Q: The target is a YCII-related domain-containing protein from Hymenobacter.

Target sequence: MSLFAYLLQPAGGTLSCPEAAQAEAEILAAHFRHLQRLQVGHLLKLAGVGGQANFGMVLFEAESSAMAEAVMNADPLVSSGCMTAQCVPFQIVLQSMSTQLPNAA

Starting minibinder sequence: FSSTFARALVKAIQMSDDEDEIRYFSTELAVLIDESEVEEVLKSLSSSKAEIFLEVYREYRPN

Structure prediction before any mutation:
Amino acid sequence: MSLFAYLLQPAGGTLSCPEAAQAEAEILAAHFRHLQRLQVGHLLKLAGVGGQANFGMVLFEAESSAMAEAVMNADPLVSSGCMTAQCVPFQIVLQSMSTQLPNAA
Amino acid sequence: FSSTFARALVKAIQMSDDEDEIRYFSTELAVLIDESEVEEVLKSLSSSKAEIFLEVYREYRPN
């Protein structure tokens, strides 16, 4: 298992049609379920959004770059064409650990 | 809303019964909308979801 990341960015053109909102809401719900599947499978390391660039990031484990690209391309935001993404190998250089989170919940 | 994507996010929040999902979409929405659109978002959501959105919005905006 190796780490990979894909960065989600808007596909370029602005959404132009109000009726697209319902279809996009369904794509967003499917995207969240895609992320949940990775999370339940213990593959997802983080998913987040960038405030200044209007972009997302998904960091996850896969057995190969080919499998990682398959995971990226299965993301409904990518497969629908709503977002573009590139999948790259990733290596954590520094990470804050759970010592900042109480063990009692 | 000034963005179709913002409308899609609001609708996705309205459709959801998962608090983690609602927080995820609220974060994206907070990143996307102008301050002037906050009241419109609050009017579109149930009280409990509006509280979640406001909590997220305050954390995203500079403080």

A: Every structure and binding effect discussed here is a computational prediction, not a measurement.

Q: Binder T4, in helix 1, rests against target L15 and P18. Is T to R at position 4 harmful or helpful to the complex?

A: Neither; it is predicted to be roughly neutral. Arginine hydrogen-bonds to the target's P18 backbone and forms a salt bridge with its E24, while binder L32 gains contact with target A53. The new bonds may only offset the lost packing. The starting design stays.

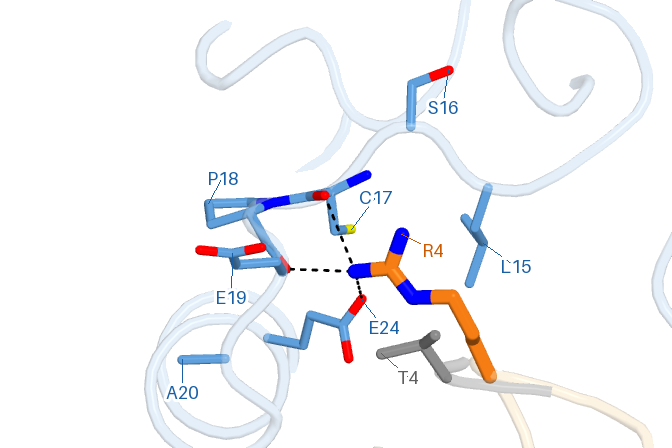
T to R at position 4 near target L15, P18 and E24, with the old side chain gray, the new one orange and target residues blue. The close-ups each come from a single predicted structure, whose polar contacts are dashed; the description keeps to bonds found in a majority of the models.

Q: Binder K11, in helix 1, only grazes target Q22 and A25. Briefly: K to I at position 11 and binding?

A: Improves it, by prediction. Isoleucine packs against target A21, Q22 and A25, and binder R7 also reaches that A21. A branched nonpolar side chain probably suits these alanines better than charged lysine. This becomes the best design so far.

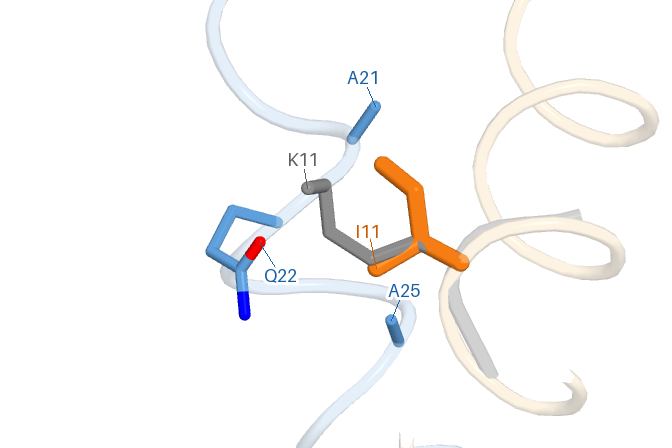
K to I at position 11, with target A21, Q22 and A25.

Q: Binder A8, in helix 1, sits against target A21 and E24. Does A to I at position 8 make the binder stickier?

A: No, it is modelled as less sticky, so alanine stays. Isoleucine adds target L15, A25 and L28, but binder R7 loses target A21. In this design, the bulk may nudge the facing helices apart.

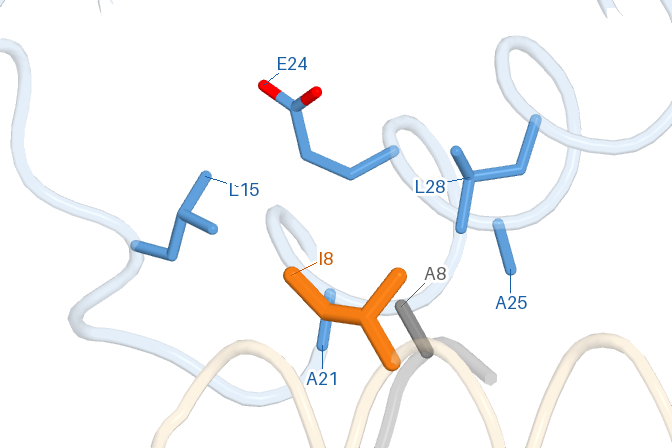
A to I at position 8, with target L15, A21, E24, A25 and L28.

Q: Binder I11 covers target A21, Q22 and A25. Is I to Q at position 11 harmful or helpful?

A: Harmful, in the prediction. Glutamine keeps only target A21, which binder A8 no longer touches. A polar amide seems a poorer match for this patch.

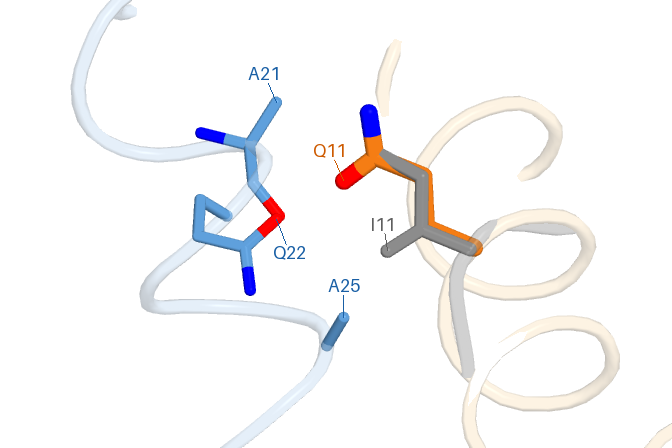
I to Q at position 11, with target A21, Q22 and A25.

Q: At that same patch, briefly: I to A at position 11 and binding?

A: Impairs it, as computed. Alanine just brushes target A25, and binder R7 and A8 both lose target A21. The position apparently needs reach as well as nonpolar character, so I11 stays.

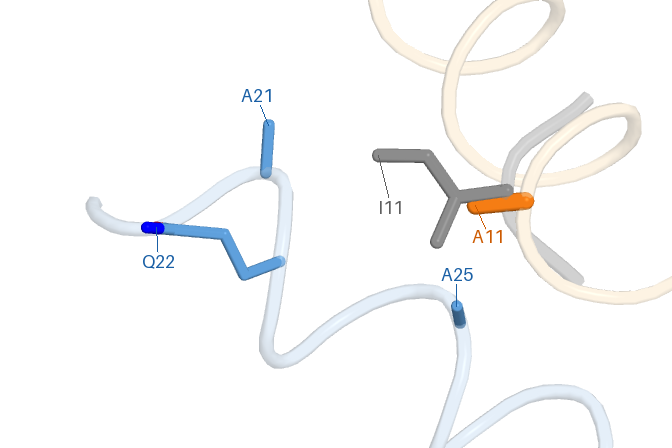
I to A at position 11, with target A21, Q22 and A25.

Q: Binder D18, in a loop, hydrogen-bonds to target Q36, and binder E21, in helix 2, lies against target F32. Do D to L at position 18 and E to Y at position 21 make the binder stickier?

A: No, the mutant is predicted to be far less sticky and is dropped. It has no reliable placement on the target. Losing the hydrogen bond or crowding target F32 could be responsible, but the changes cannot be separated.

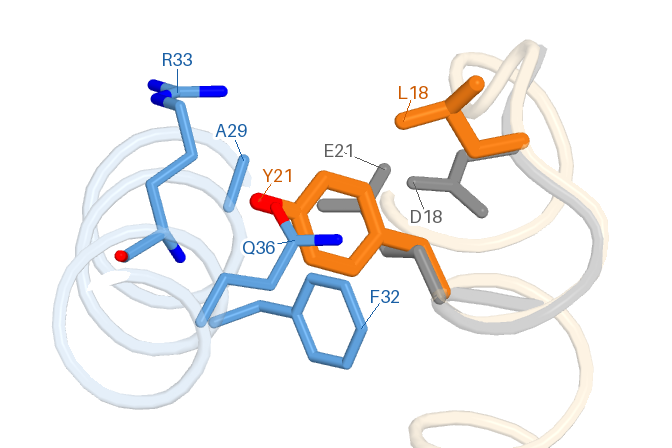
E to Y at position 21 and D to L at position 18, laid onto the earlier design's pose, with target A29, F32, R33 and Q36.

Q: Binder E28, in helix 2, touches V49 on a target strand. Is E to I at position 28 harmful or helpful?

A: Helpful, with a large predicted gain. Isoleucine touches the same valine, and binder Y24 picks up target H31. The likely benefit is replacing a charge, which is costly to bury, with hydrocarbon beside a nonpolar residue. This is now the best design so far.

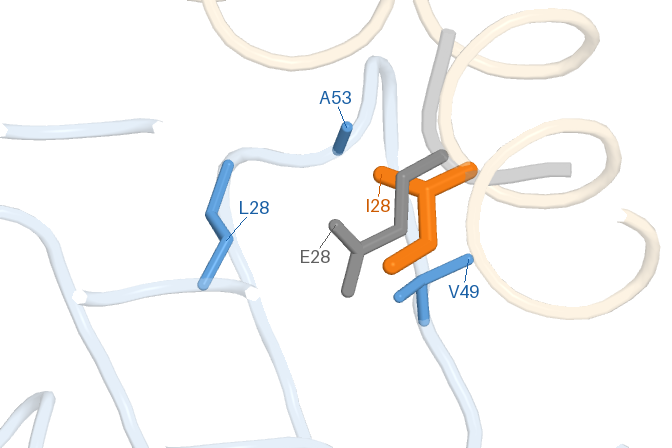
E to I at position 28, with target L28, V49 and A53.

Q: Binder A8 meets target A21 and E24, and binder L32, in helix 2, meets target A53. What do A to M at position 8 and L to W at position 32 do to binding?

A: They impair it severely, by prediction, and neither is kept. No dependable bound arrangement emerges. The larger side chains may overfill the interface, though neither can be blamed individually.

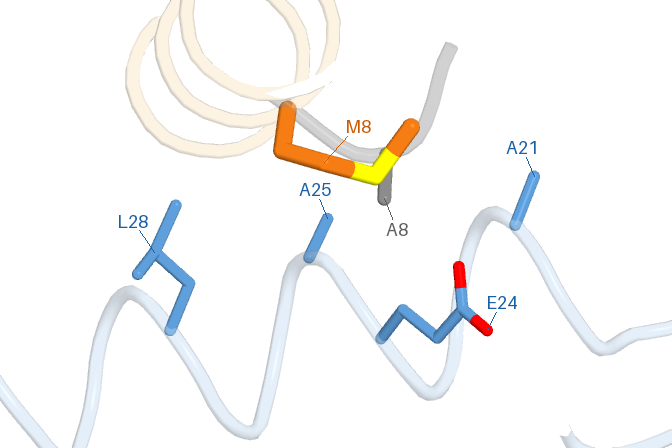
A to M at position 8, with target A21, E24, A25 and L28.

Q: With I28 in place, binder A8 still touches target A21 and E24. Does A to I at position 8 make this binder stickier?

A: No, it is again computed to be less sticky. Isoleucine adds target A25 and L28, but binder T4 and R7 lose target A21, and binder I11 loses target Q22. Its gains seem to come at its neighbours' expense, and alanine stays.

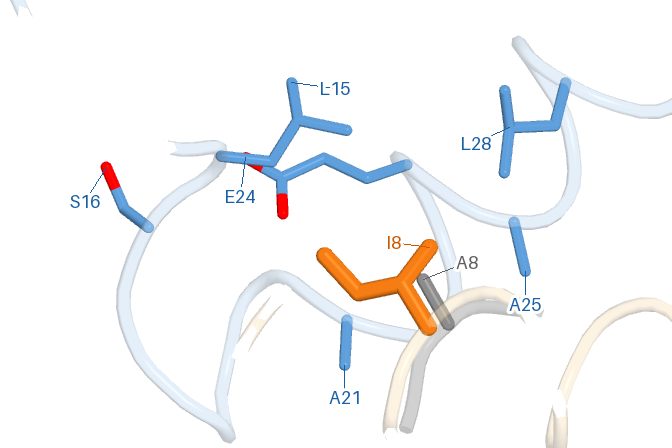
A to I at position 8, with target L15, A21, E24, A25 and L28.

Q: Binder L9, in helix 1, leans on target L28. Is L to F at position 9 harmful or helpful?

A: Harmful, as modelled, so leucine stays. Phenylalanine still meets target L28, but binder F5 loses that residue and binder T4 loses target A21. The ring may crowd F5 out.

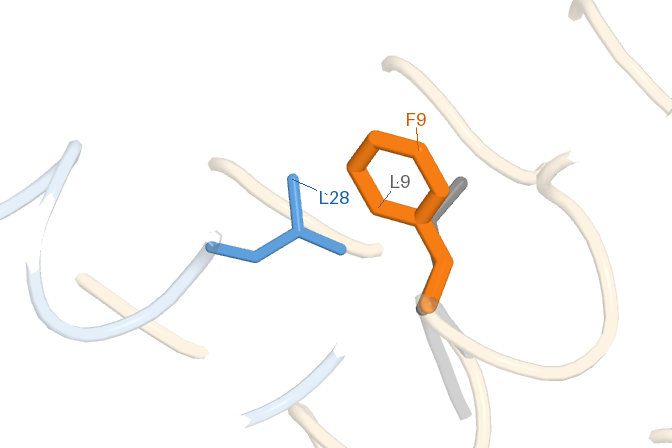
L to F at position 9, with target L28.

Q: Binder R7, in helix 1, contacts target A21. Briefly: R to P at position 7 and binding?

A: Impairs it, in the prediction, so arginine stays. Proline hardly reaches target A21, binder T4 loses it, and binder F5 shifts from target L28 to E24. Lacking a backbone amide hydrogen, proline probably distorts the helix.

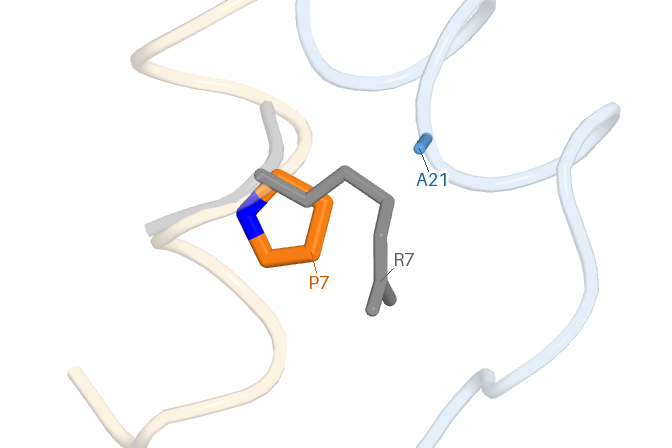
R to P at position 7, with target A21.

Q: Binder T4 now rests on target A20 and A21, and binder L32 on target A53. Do T to R at position 4 and L to A at position 32 make the binder stickier?

A: Yes, it is predicted to be stickier and becomes the best design so far. Arginine keeps both target alanines and adds a salt bridge to target E24. Binder A32 only skims target Q52 and A53, and binder Y24 stops packing against target H31. Charge pairing or reduced bulk could help. Arginine alone is neutral in the starting design, but neither change is isolated in this one.

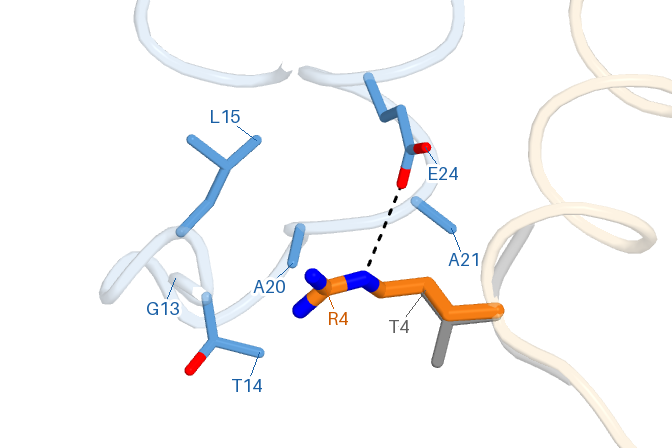
T to R at position 4, with target L15, A20, A21 and E24.

Q: Binder F25, in helix 2, presses on target L28 and A29. Is F to L at position 25 harmful or helpful?

A: Very harmful, as computed, so phenylalanine stays. Leucine scarcely reaches target L28. Binder R4 loses target A20 and A21, and binder V31 loses target A53, although binder F5 gains that A53 and binder Y24 gains target H31. The ring probably fills space that leucine cannot.

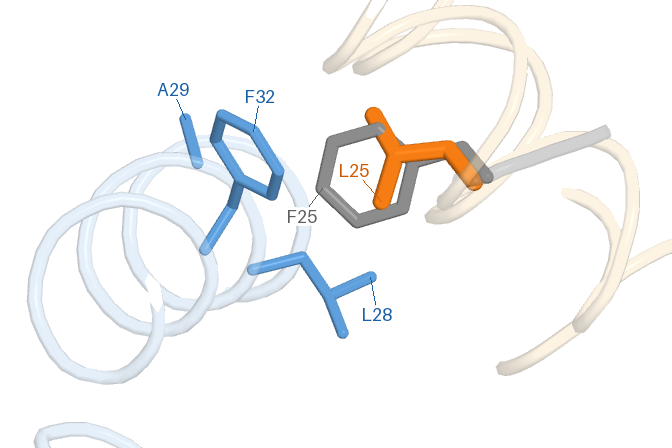
F to L at position 25, with target L28, A29 and F32.

Q: The binder now carries R4 and A32, with its A8 against target A21 and E24. Briefly: A to I at position 8 and binding?

A: No real effect is predicted, and alanine stays. Isoleucine adds target A25 and L28, and binder F5 gains target A53, but binder R4 loses target A20 and A21, and binder R7 loses that A21. The contacts do not explain why the trade is now even.

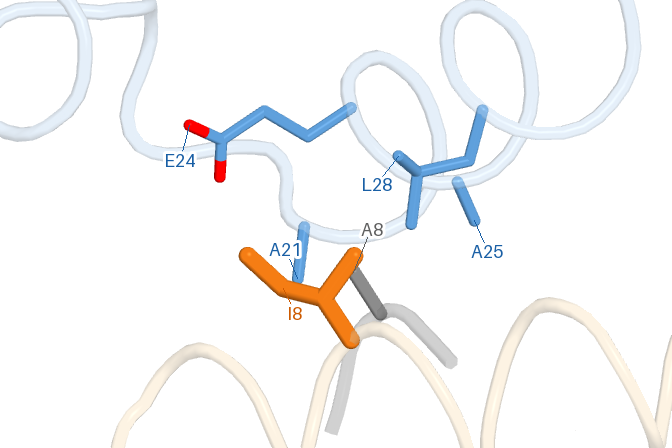
A to I at position 8, with target A21, E24, A25 and L28.

Q: Binder V10, in helix 1, has no lasting contact with the target. Does V to I at position 10 make the binder stickier?

A: No, it is expected to be less sticky, so valine stays. Isoleucine makes no steady contact either, yet binder R4 loses target A20 and A21, and binder R7 loses that A21. The effect may be indirect, through the binder's own packing.

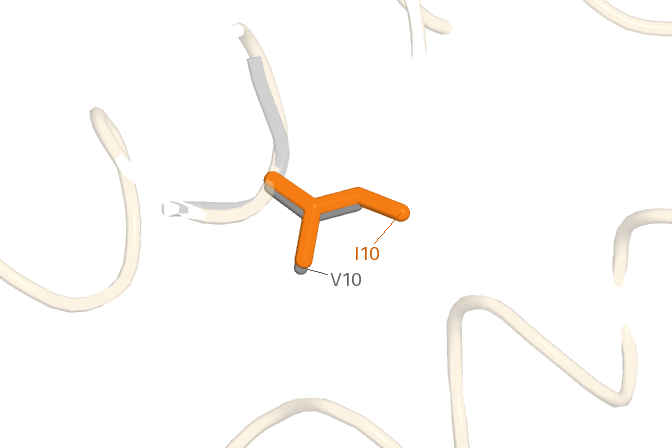
V to I at position 10, with no target residue close enough to draw.

Q: Binder A8 touches target A21 and E24, while binder S48, in helix 4, has no consistent target contact. Are A to I at position 8 and S to G at position 48 harmful or helpful?

A: Neither; the pair is modelled as roughly neutral and is not kept. Isoleucine adds target L15, A25 and L28, while glycine stays unengaged. Binder F5 gains target A53 and binder M15 gains target Q22, but binder R4 and R7 again lose their packing on the target alanines. Gains and losses plausibly cancel.

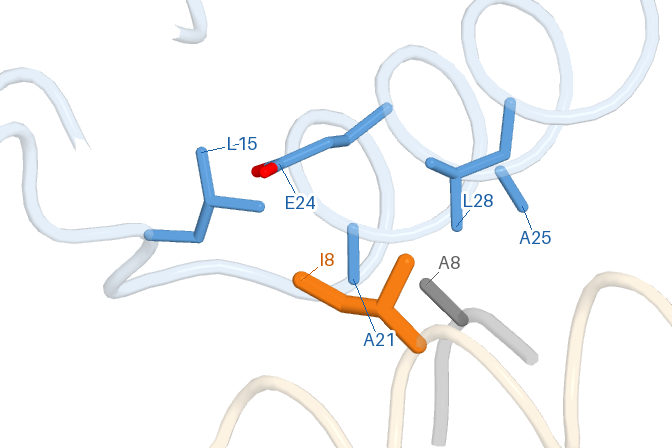
A to I at position 8, with target L15, A21, E24, A25 and L28.

Q: Binder R4 touches target A20 and A21 and pairs with target E24, and binder F25 covers target L28 and A29. Briefly: R to L at position 4 plus F to D at position 25, and binding?

A: Greatly impairs it, by prediction, leaving no trustworthy bound pose. Leucine cannot form the salt bridge, and aspartate brings charge to a nonpolar patch. Either could contribute, and neither is kept.

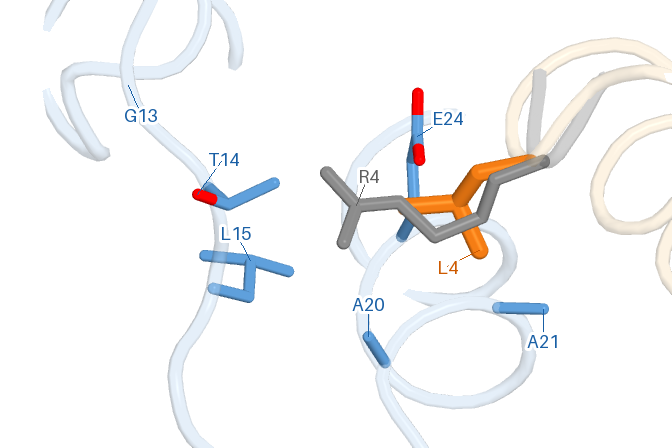
R to L at position 4, laid onto the earlier design's pose, with target L15, A20, A21 and E24.

Q: Which design is best overall?

A: The one with T to R at position 4, K to I at position 11, E to I at position 28 and L to A at position 32. It is predicted to bind far better than the start, with a confidently modelled interface.

Final sequence: FSSRFARALVIAIQMSDDEDEIRYFSTILAVAIDESEVEEVLKSLSSSKAEIFLEVYREYRPN

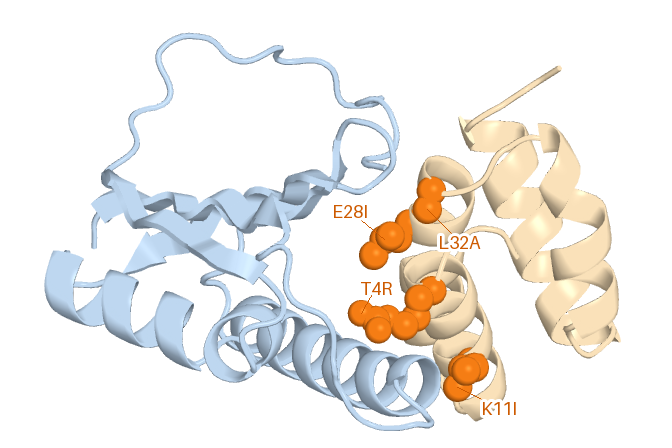
The whole final complex, with the target pale blue, the binder pale orange and side chains that differ from the start as orange spheres.

Q: What does this target want from a binder?

A: The predictions favor nonpolar side chains sized to their sites: binder I11 against target A21, Q22 and A25, binder I28 against target V49, and the ring of binder F25 over target L28 and A29. They also favor binder R4, paired with target E24, in combination with a small residue at position 32. Around these, binder F5 and L9 share target L28, binder E21 and Y24 cover target F32, and Y24 hydrogen-bonds to target H31.

Alanine suffices at binder position 8, where extra bulk is neutral at best. The predictions disfavor a polar or tiny residue at 11, glutamate at 28, leucine at 25, phenylalanine at 9, isoleucine at 10 and proline at 7, as well as the paired replacement of D18 and E21. Touching more of the target is no gain in itself, especially when neighbouring residues lose their hold.